Client: The target is an HTH luxR-type domain-containing protein from Streptomyces: MWRRARPAGAPAVARGEGFVSPGLTPRERDVLALLGRTMTNTQIARHLHIEESTAKTHVQSVLSKLGVHTRVEAALMASRAGL

The starting nanobody, numbered sequentially along its chain, is: EVQLVESGGGLVQPGGSLRLSCAASGSISSDSIMAWYRQAPGKGRELVAGITHNGRPLYADSVKGRFTISRDNAKNTLYLQMNSLRPEDTAVYYCAFWDFPRGSLLWRRYWGQGTLVTVSS

The two are predicted to dock like this:
């Protein structure tokens, strides 16, 4: 797997980079599906009947396990996968 | 292998518009995400917008209502229409192609070389 960051002055053609598949828990899969529906942490918490702080923690875990940095990236992945 | 060629960057006044293009070629899977990222001086690279192969767009909050992402699957070309540009939009804009070779969440991402957008008086 290639490194995510590129050195300054790298060649015109960039090699691919990626992340090896993580094991999402069943609750994390639920959270990813709701991120695909563009729900906020408050909406996720209400939907799953959990505290907002817990929803935030799940979202952060999902982003980390997917190897992405933003909710929008996770939402794109969920939407592509049909979740 | 995937090759990405961006074009359309340049110098524009605040309030102006630009349209970026990214032509993708090579081994293109039909199950892909294309996206625009940007990197401002002294900052990390951030997602601007992404679009699934079925055409569902998603945007960073900072650009909603001003930028429109689209893709032409027949031409494997990604576009970004940028309206109401602000000095804080000044950055190198990168095309990204996400490939999913072995599973629904296992991904590999390719980058273009970037195109400079400068928004200044």
């Amino acid at each position: 797997m290639w490194r995510r960051a590129r050195p300054a002055g790298a060649p015109a053609v960039a090699r691919g980079e990626g992340f090896v598949s993580p094991g999402l828990t069943p609750r994390e899969r639920d959270v990813l599906a709701l991120l695909g529906r563009t729900m906020t942490n408050t909406q996720i918490a209400r939907h799953l009947h959990i505290e907002e702080s817990t929803a935030k923690t799940h979202v952060q875990s999902v982003l980390s396990k997917l190897g992405v940095h933003t909710r929008v990236e996770a939402a794109l992945m969920a939407s592509r996968a049909g979740l | 292998e995937v090759q990405l060629v961006e074009s359309g960057g340049g110098l524009v006044q605040p309030g102006g518009s630009l349209r970026l293009s990214c032509a993708a070629s090579g081994s293109i899977s039909s199950d892909s995400i294309m996206a625009w990222y940007r990197q401002a001086p002294g900052k990390g690279r951030e997602l601007v917008a992404g679009i699934t192969h079925n055409g569902r767009p998603l945007y960073a909050d900072s650009v909603k209502g001003r930028f429109t992402i689209s893709r032409d699957n027949a031409k494997n070309t990604l576009y970004l229409q940028m309206n109401s540009l602000r000095p804080e939009d000044t950055a190198v804009y990168y095309c990204a192609f996400w490939d999913f070779p072995r599973g629904s969440l296992l991904w590999r991402r390719y980058w273009g070389q970037g195109t400079l957008v400068t928004v200044s008086s």

Consultant: All structures and binding effects here are computed rather than measured, and may be mistaken.

Client: Before I put F100Y, S104M and W107I on the order sheet, do they hurt binding?

Consultant: Yes, predicted binding suffers. All three lie in the binder's CDR3 loop. Ile107 keeps the backbone hydrogen bond to target Phe19 but loses tryptophan's packing against Phe19 and Gly67 and its bond to the Leu66 backbone. The pose shifts, and Tyr100 takes over from position 104 in bonding to target Arg80. Losing the large ring may be the cost. The starting design remains the running best.

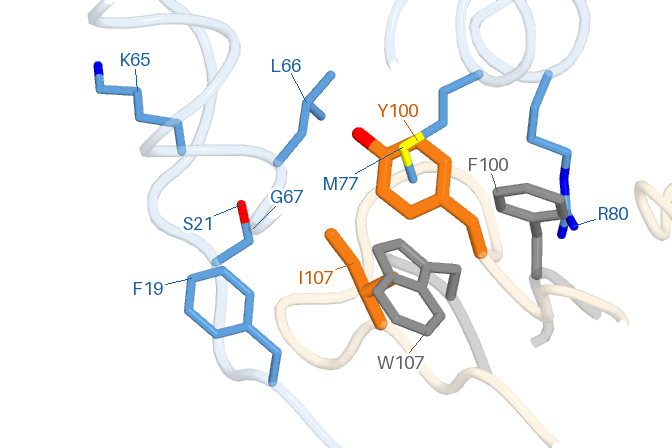
W107I and F100Y, with old side chains gray, new ones orange, and target residues including Phe19, Met77 and Arg80 blue. Only one of the repeated predictions is pictured each time, with dashes for its possible hydrogen bonds; the discussion ignores those that don't recur across predictions.

Client: How do P101V, L106S and W107F alter the way the binder recognises the target?

Consultant: Predicted recognition improves, and all three enter the running best. In a shifted pose, CDR3's Val101 meets target Phe19 and bonds through its backbone to Arg80, where proline had no stable contact. Ser106 hydrogen-bonds to target Ser21, while Phe107 pairs backbones with target Val20 and lies against Met77. An aromatic ring plausibly suits that greasy patch, though no single substitution can take the credit.

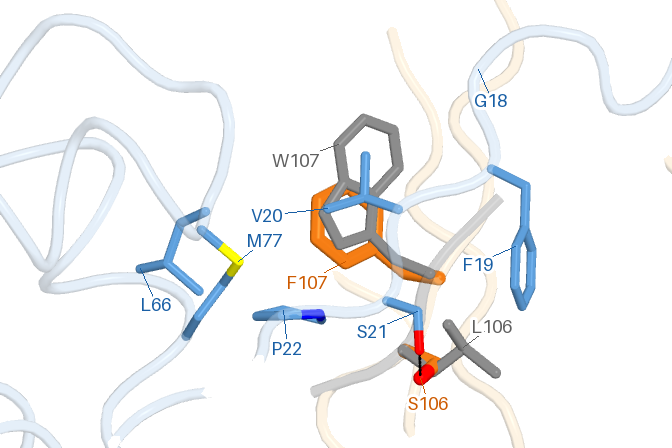
W107F and L106S beside target Phe19, Val20, Ser21 and Met77.

Client: Can you tell me how binding shifts, if at all, with L58W, G103L and S106L?

Consultant: It shifts sharply downward in the prediction, with no reliable pose. In the running best, CDR2's Leu58 rests on the target helix at Ala75 and Leu76, where tryptophan may be too bulky. Leucine at binder position 106 also removes the hydroxyl suited to bonding with target Ser21.

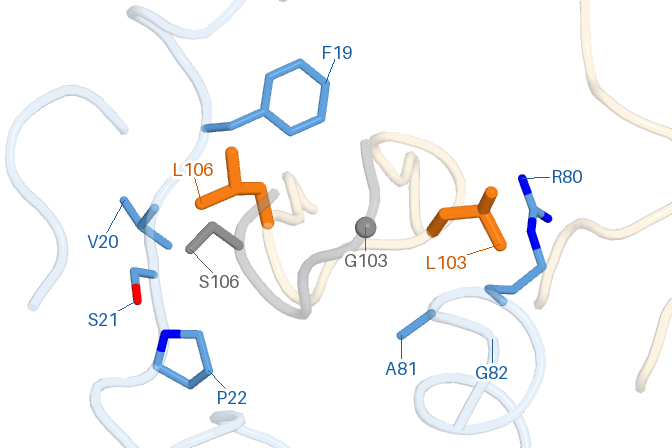
S106L and G103L near target Phe19, Ser21 and Arg80.

Client: After G50S, G103I and F107P, does binding go down?

Consultant: Yes, predicted binding falls steeply, and no convincing complex emerges. Proline has neither an aromatic ring nor a backbone NH, so it could disrupt both Phe107's packing and its pairing with target Val20. Replacing two binder glycines may also restrict the loops.

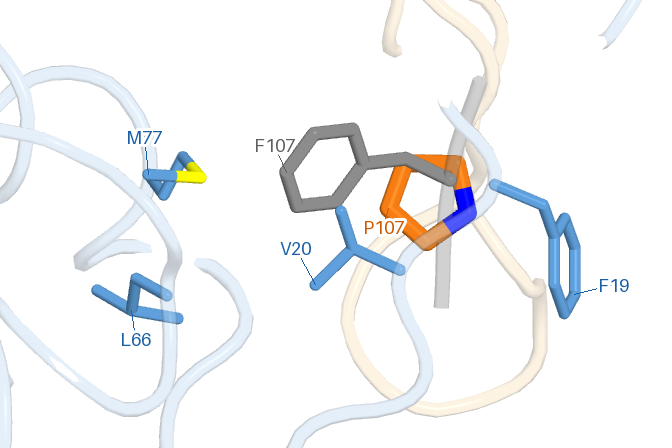
F107P laid onto the earlier pose, with target Phe19, Val20, Leu66 and Met77.

Client: What is the net effect of adding R56L, W98R and R108H to the running best?

Consultant: A large predicted loss, with the binder's placement uncertain. Leucine cannot reproduce Arg56's hydrogen bond to the target's Gly36 backbone, and histidine shortens a side chain that lay along target Gly16 and Phe19. Arg98 puts a charge where tryptophan covered target Met77, probably a poor match.

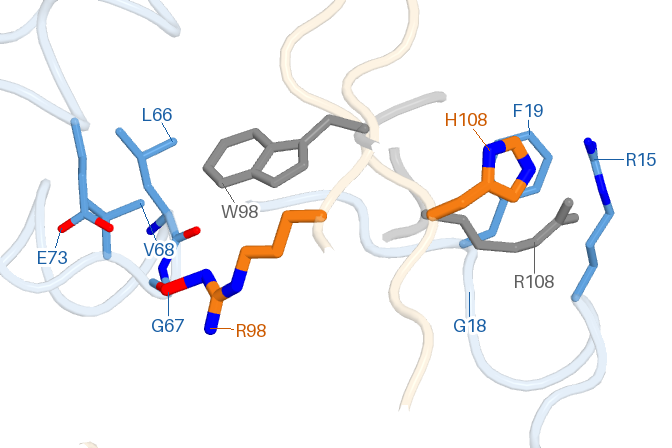
R108H and W98R with target Phe19, Val68 and Glu73.

Client: Before I order G50E, T52Y and L105Y, do they hurt binding?

Consultant: Yes, modelled binding suffers badly, and no dependable pose remains. Binder Leu105 nestles among target Pro22, Leu24 and Leu32, a hydrophobic pocket that may not accept tyrosine. CDR2's Gly50 and Thr52 only graze target Leu76, but larger replacements could crowd it.

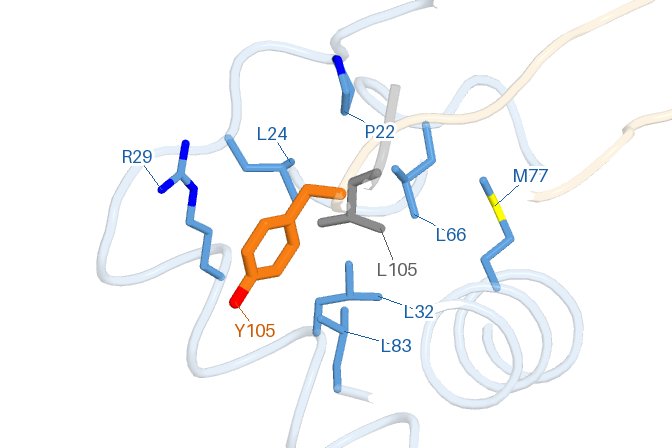
L105Y among target Pro22, Leu24, Leu32 and Leu66.

Client: How do I51L, Y59R and S104A alter recognition?

Consultant: It worsens in the prediction. CDR2 positions 51 and 59 stay marginal to the interface, while Ala104 loses serine's backbone hydrogen bond to target Arg80. Alanine has the same backbone groups, so a change in loop placement seems likely. The binder shifts, and its Glu1 loses a salt bridge to target Arg15.

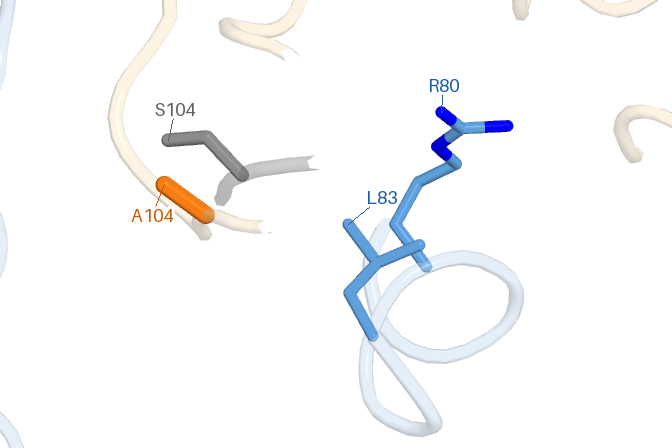
S104A beside target Arg80 and Leu83.

Client: How does binding shift, if at all, with G50L, F100D and R108L?

Consultant: Far downward, as computed, with no trustworthy pose. Binder Phe100 lies against target Met77 and Arg80. Aspartate might seem a partner for that arginine, but it gives up the broad nonpolar face that covers the methionine. The two new leucines could contribute as well.

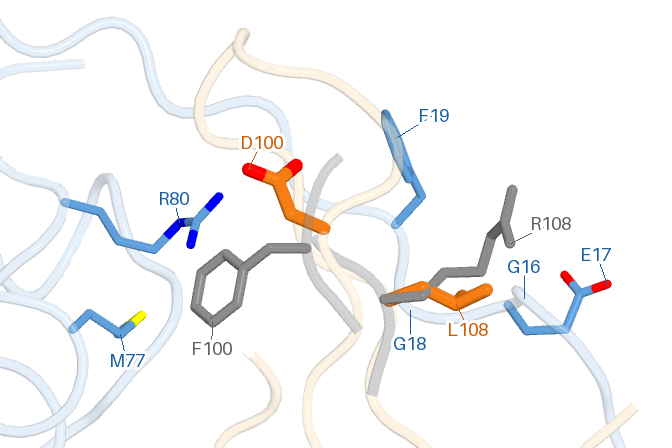
R108L and F100D laid onto the earlier pose, near target Phe19, Met77 and Arg80.

Client: With I33F, G50Y and F100Q, does binding go down?

Consultant: Yes, it is predicted to drop a long way. CDR1's Phe33 reaches additional target residues, Val68 and Glu73, while Tyr50 hydrogen-bonds to target Glu73 and Gln100 to the target's Met77 backbone. However, the binder moves and loses its links to target Arg15 and Gly36. New local contacts may come at the expense of the overall fit.

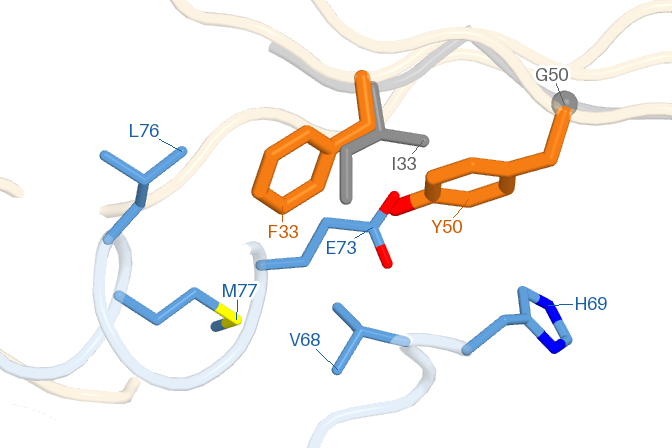
I33F and G50Y near target Glu73, Leu76 and Met77, with the old binder laid onto the new pose.

Client: What is the net effect of L58I, G103L and S104N?

Consultant: A large net loss in expected binding. Ile58 adds contact with target Val72, and Leu103 finds target Gly18, but Asn104 loses the backbone bond to target Arg80. Binder Ile33 also leaves target Met77 as the pose changes. I suspect a displaced CDR3 tip.

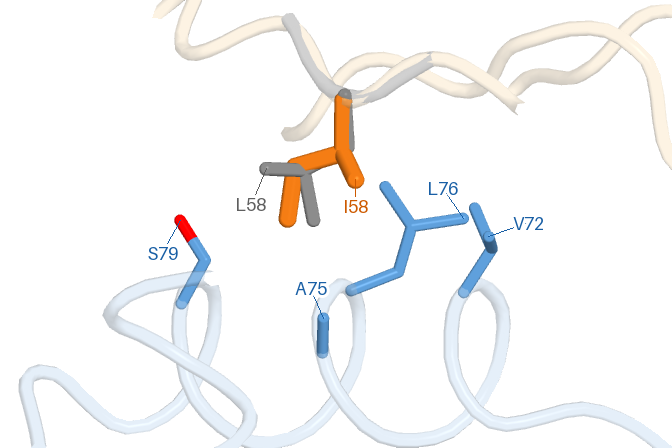
L58I against target Val72, Ala75 and Leu76, with the old binder laid onto the new pose.

Client: Before I put I33P, F107T and Y110H on the order sheet, do they hurt binding?

Consultant: Yes, predicted binding suffers heavily. Thr107 preserves the backbone pairing with target Val20 but no longer packs against it, suggesting that the hydrogen bond alone is insufficient. In the altered pose, Pro33 also loses target Met77, and His110 lacks tyrosine's contact with target Arg15.

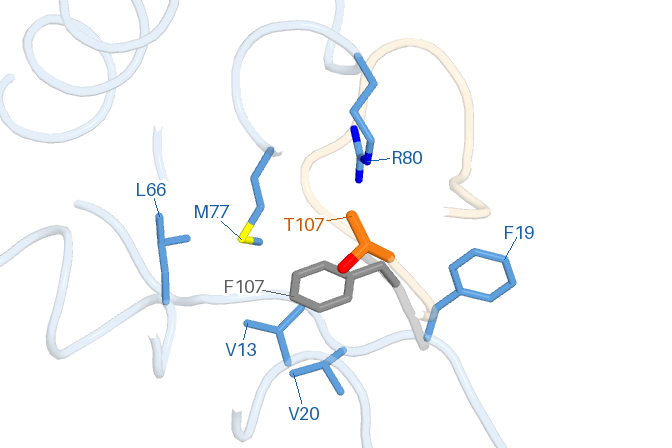
F107T with target Phe19, Val20 and Met77.

Client: How do F100W, V101R and R108Y change recognition?

Consultant: Modelled recognition worsens greatly. Trp100 adds contact with target Ala81, and Arg101 and Tyr108 both still meet target Phe19. But position 101 loses its backbone bond to target Arg80, and the repositioned binder lets go of target Arg15 and Gly36. The added bulk may be responsible, although the contacts hardly explain so large a drop.

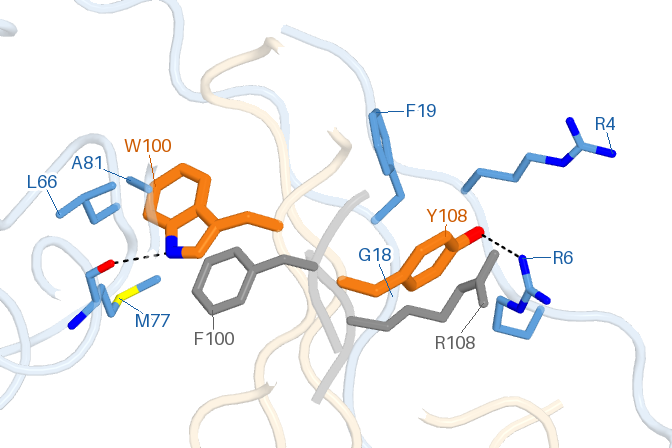
R108Y and F100W near target Gly18, Phe19, Met77 and Ala81.

Client: Can you tell me how binding shifts with N54E, R56K, P57A and S104T?

Consultant: It shifts upward in the prediction, and all four join the running best. In CDR2, Glu54 now reaches target Ala81, Lys56 gives up the bond to target Gly36, and Ala57 makes no lasting contact. Thr104 keeps the backbone bond to target Arg80, so a small hydroxyl side chain may support this turn. Binder Arg108 and Arg109 gain bonds to the target's Glu17 backbone, and Leu105 reaches target Leu83, so part of the benefit could be indirect.

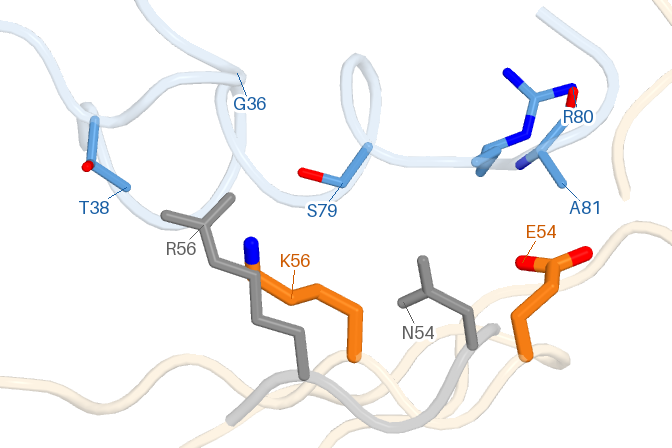
R56K and N54E with target Gly36, Ser79 and Ala81.

Client: After G103D, R109Y and Y110W, does binding go down?

Consultant: Yes, computed binding falls sharply. Binder Arg109 has a salt bridge and a backbone bond with target Glu17, plus a bond to the Gly67 backbone. Tyr109 trades these for packing and a backbone bond with target Gly18. Trp110 hydrogen-bonds to target Glu17, and Asp103 finds no steady partner. Neutral rings may be a poor exchange for the charge pair.

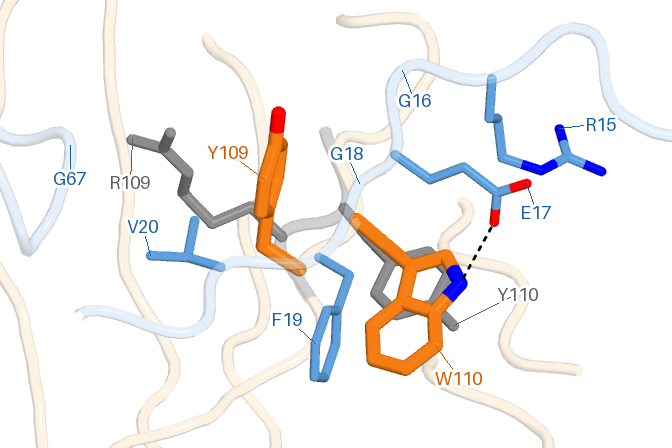
R109Y and Y110W beside target Glu17, Gly18 and Gly67.

Client: What is the net effect of G50M, L105V and S106I on the running best?

Consultant: A large predicted loss. The shorter Val105 keeps target Pro22 and Leu24 but loses Leu32 and Leu83, apparently underfilling the pocket. Ile106 loses the hydrogen bond to target Ser21. Met50 reaches target Glu73, but the binder shifts, and its framework residues Tyr37 and Leu47 lose packing against Glu73 and Val72 respectively.

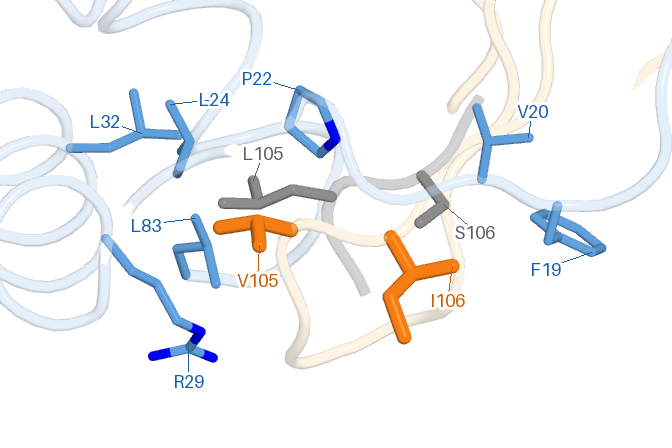
L105V and S106I among target Phe19, Pro22, Leu24 and Leu32.

Client: Before I order I28T, S32N and W98F, do they hurt binding?

Consultant: No, they are actually predicted to help, and all three go into the running best. CDR1 positions 28 and 32 have no stable target contact before or after. Phe98 keeps target Met77 while giving up tryptophan's contacts with Val68 and Glu73. The contacts do not explain this gain.

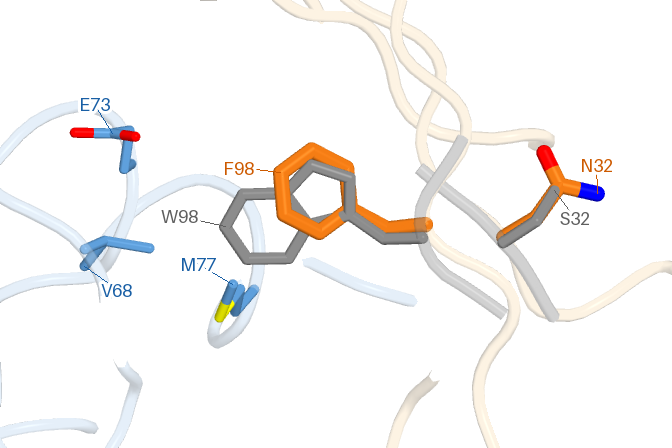
W98F and S32N, shown with target Val68, Glu73 and Met77.

Client: How do L58H, G103R and R109N alter recognition?

Consultant: Predicted recognition becomes much worse, and the binder cannot be placed with confidence. Histidine brings polarity where Leu58 covers target Val72, Ala75 and Leu76, and Asn109 lacks the charge to pair with target Glu17. Either could matter, as could losing the binder's flexible Gly103.

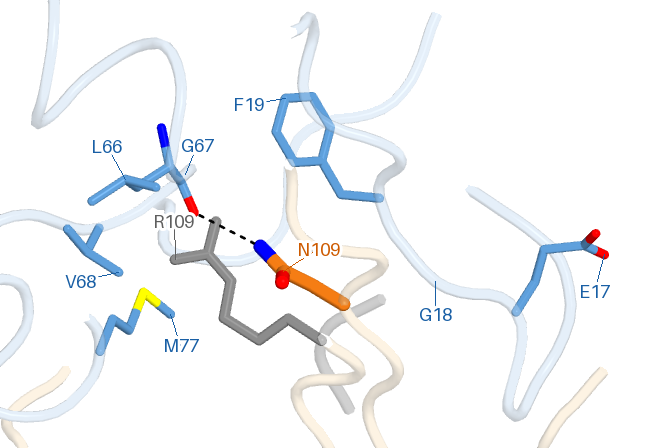
R109N near target Glu17, Phe19 and Gly67.

Client: How does binding shift, if at all, with D31E, T52V, S106A and R109N?

Consultant: Steeply downward in the prediction, with a changed pose. Glu31 preserves the salt bridge to target Arg80, and Val52 still meets target Ser79. Ala106, however, loses the hydrogen bond to target Ser21, and Asn109 only brushes target Glu17. Those lost polar links are the likeliest cause.

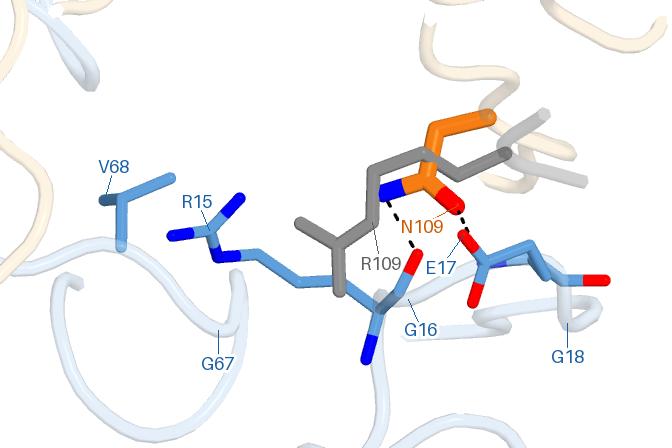
R109N with target Gly16, Glu17, Gly18 and Gly67.

Client: With K56S, L105Q, F107V and R109T, does binding go down?

Consultant: Yes, expected binding drops greatly, leaving no credible pose. Lys56 has little contact to lose, but Gln105 offers a polar amide to the target's hydrophobic pocket, Val107 removes the ring against target Val20 and Met77, and Thr109 cannot form the salt bridge to target Glu17. Several CDR3 anchors probably weaken together.

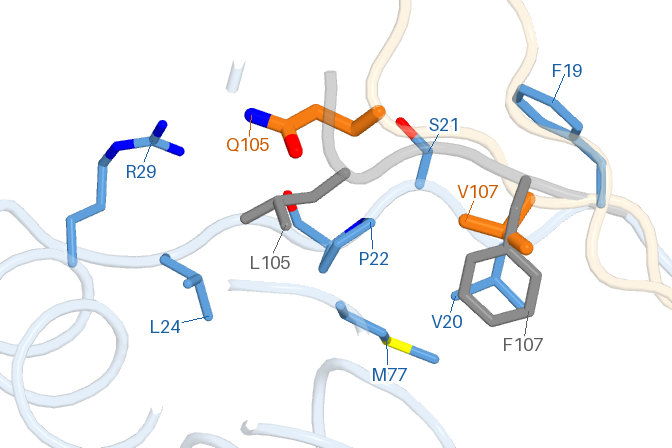
L105Q and F107V laid onto the earlier pose, with target Val20, Pro22, Leu24 and Met77.

Client: Which design comes out best overall?

Consultant: The one carrying I28T, S32N, N54E, R56K, P57A, W98F, P101V, S104T, L106S and W107F. It is predicted to bind far better than the start, with a confidently modelled interface: EVQLVESGGGLVQPGGSLRLSCAASGSTSSDNIMAWYRQAPGKGRELVAGITHEGKALYADSVKGRFTISRDNAKNTLYLQMNSLRPEDTAVYYCAFFDFVRGTLSFRRYWGQGTLVTVSS

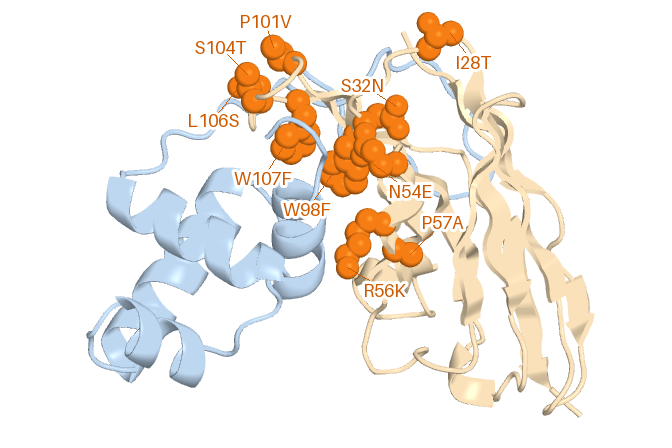
The whole final complex, with the target pale blue, the binder pale orange and side chains that differ from the start as orange spheres.

Client: What does this target want from a binder?

Consultant: The predictions favor nonpolar cover for the target helix from Val72 to Met77, supplied by binder Ile33, Leu47, Leu58, Phe98 and Phe100. Polar partners surround it: binder Tyr37 bonds to target Glu73, Asp31 and the Thr104 backbone hold target Arg80, and Glu54 meets the target's Ala81 backbone.

In CDR3, they favor leucine at 105 for the pocket lined by target Pro22, Leu24, Leu32, Leu66 and Leu83. Along the target's loop, they favor valine at 101 against Phe19, serine at 106 for Ser21, phenylalanine at 107 against Val20, and arginines at 108 and 109 to engage Glu17.

They argue against making the hydrophobic anchors polar, resizing binder Leu105, removing the charge at 109, or replacing binder Gly50 or Gly103, since every variant lacking either glycine fares far worse. Because each step combines substitutions, these preferences for individual positions remain inferences.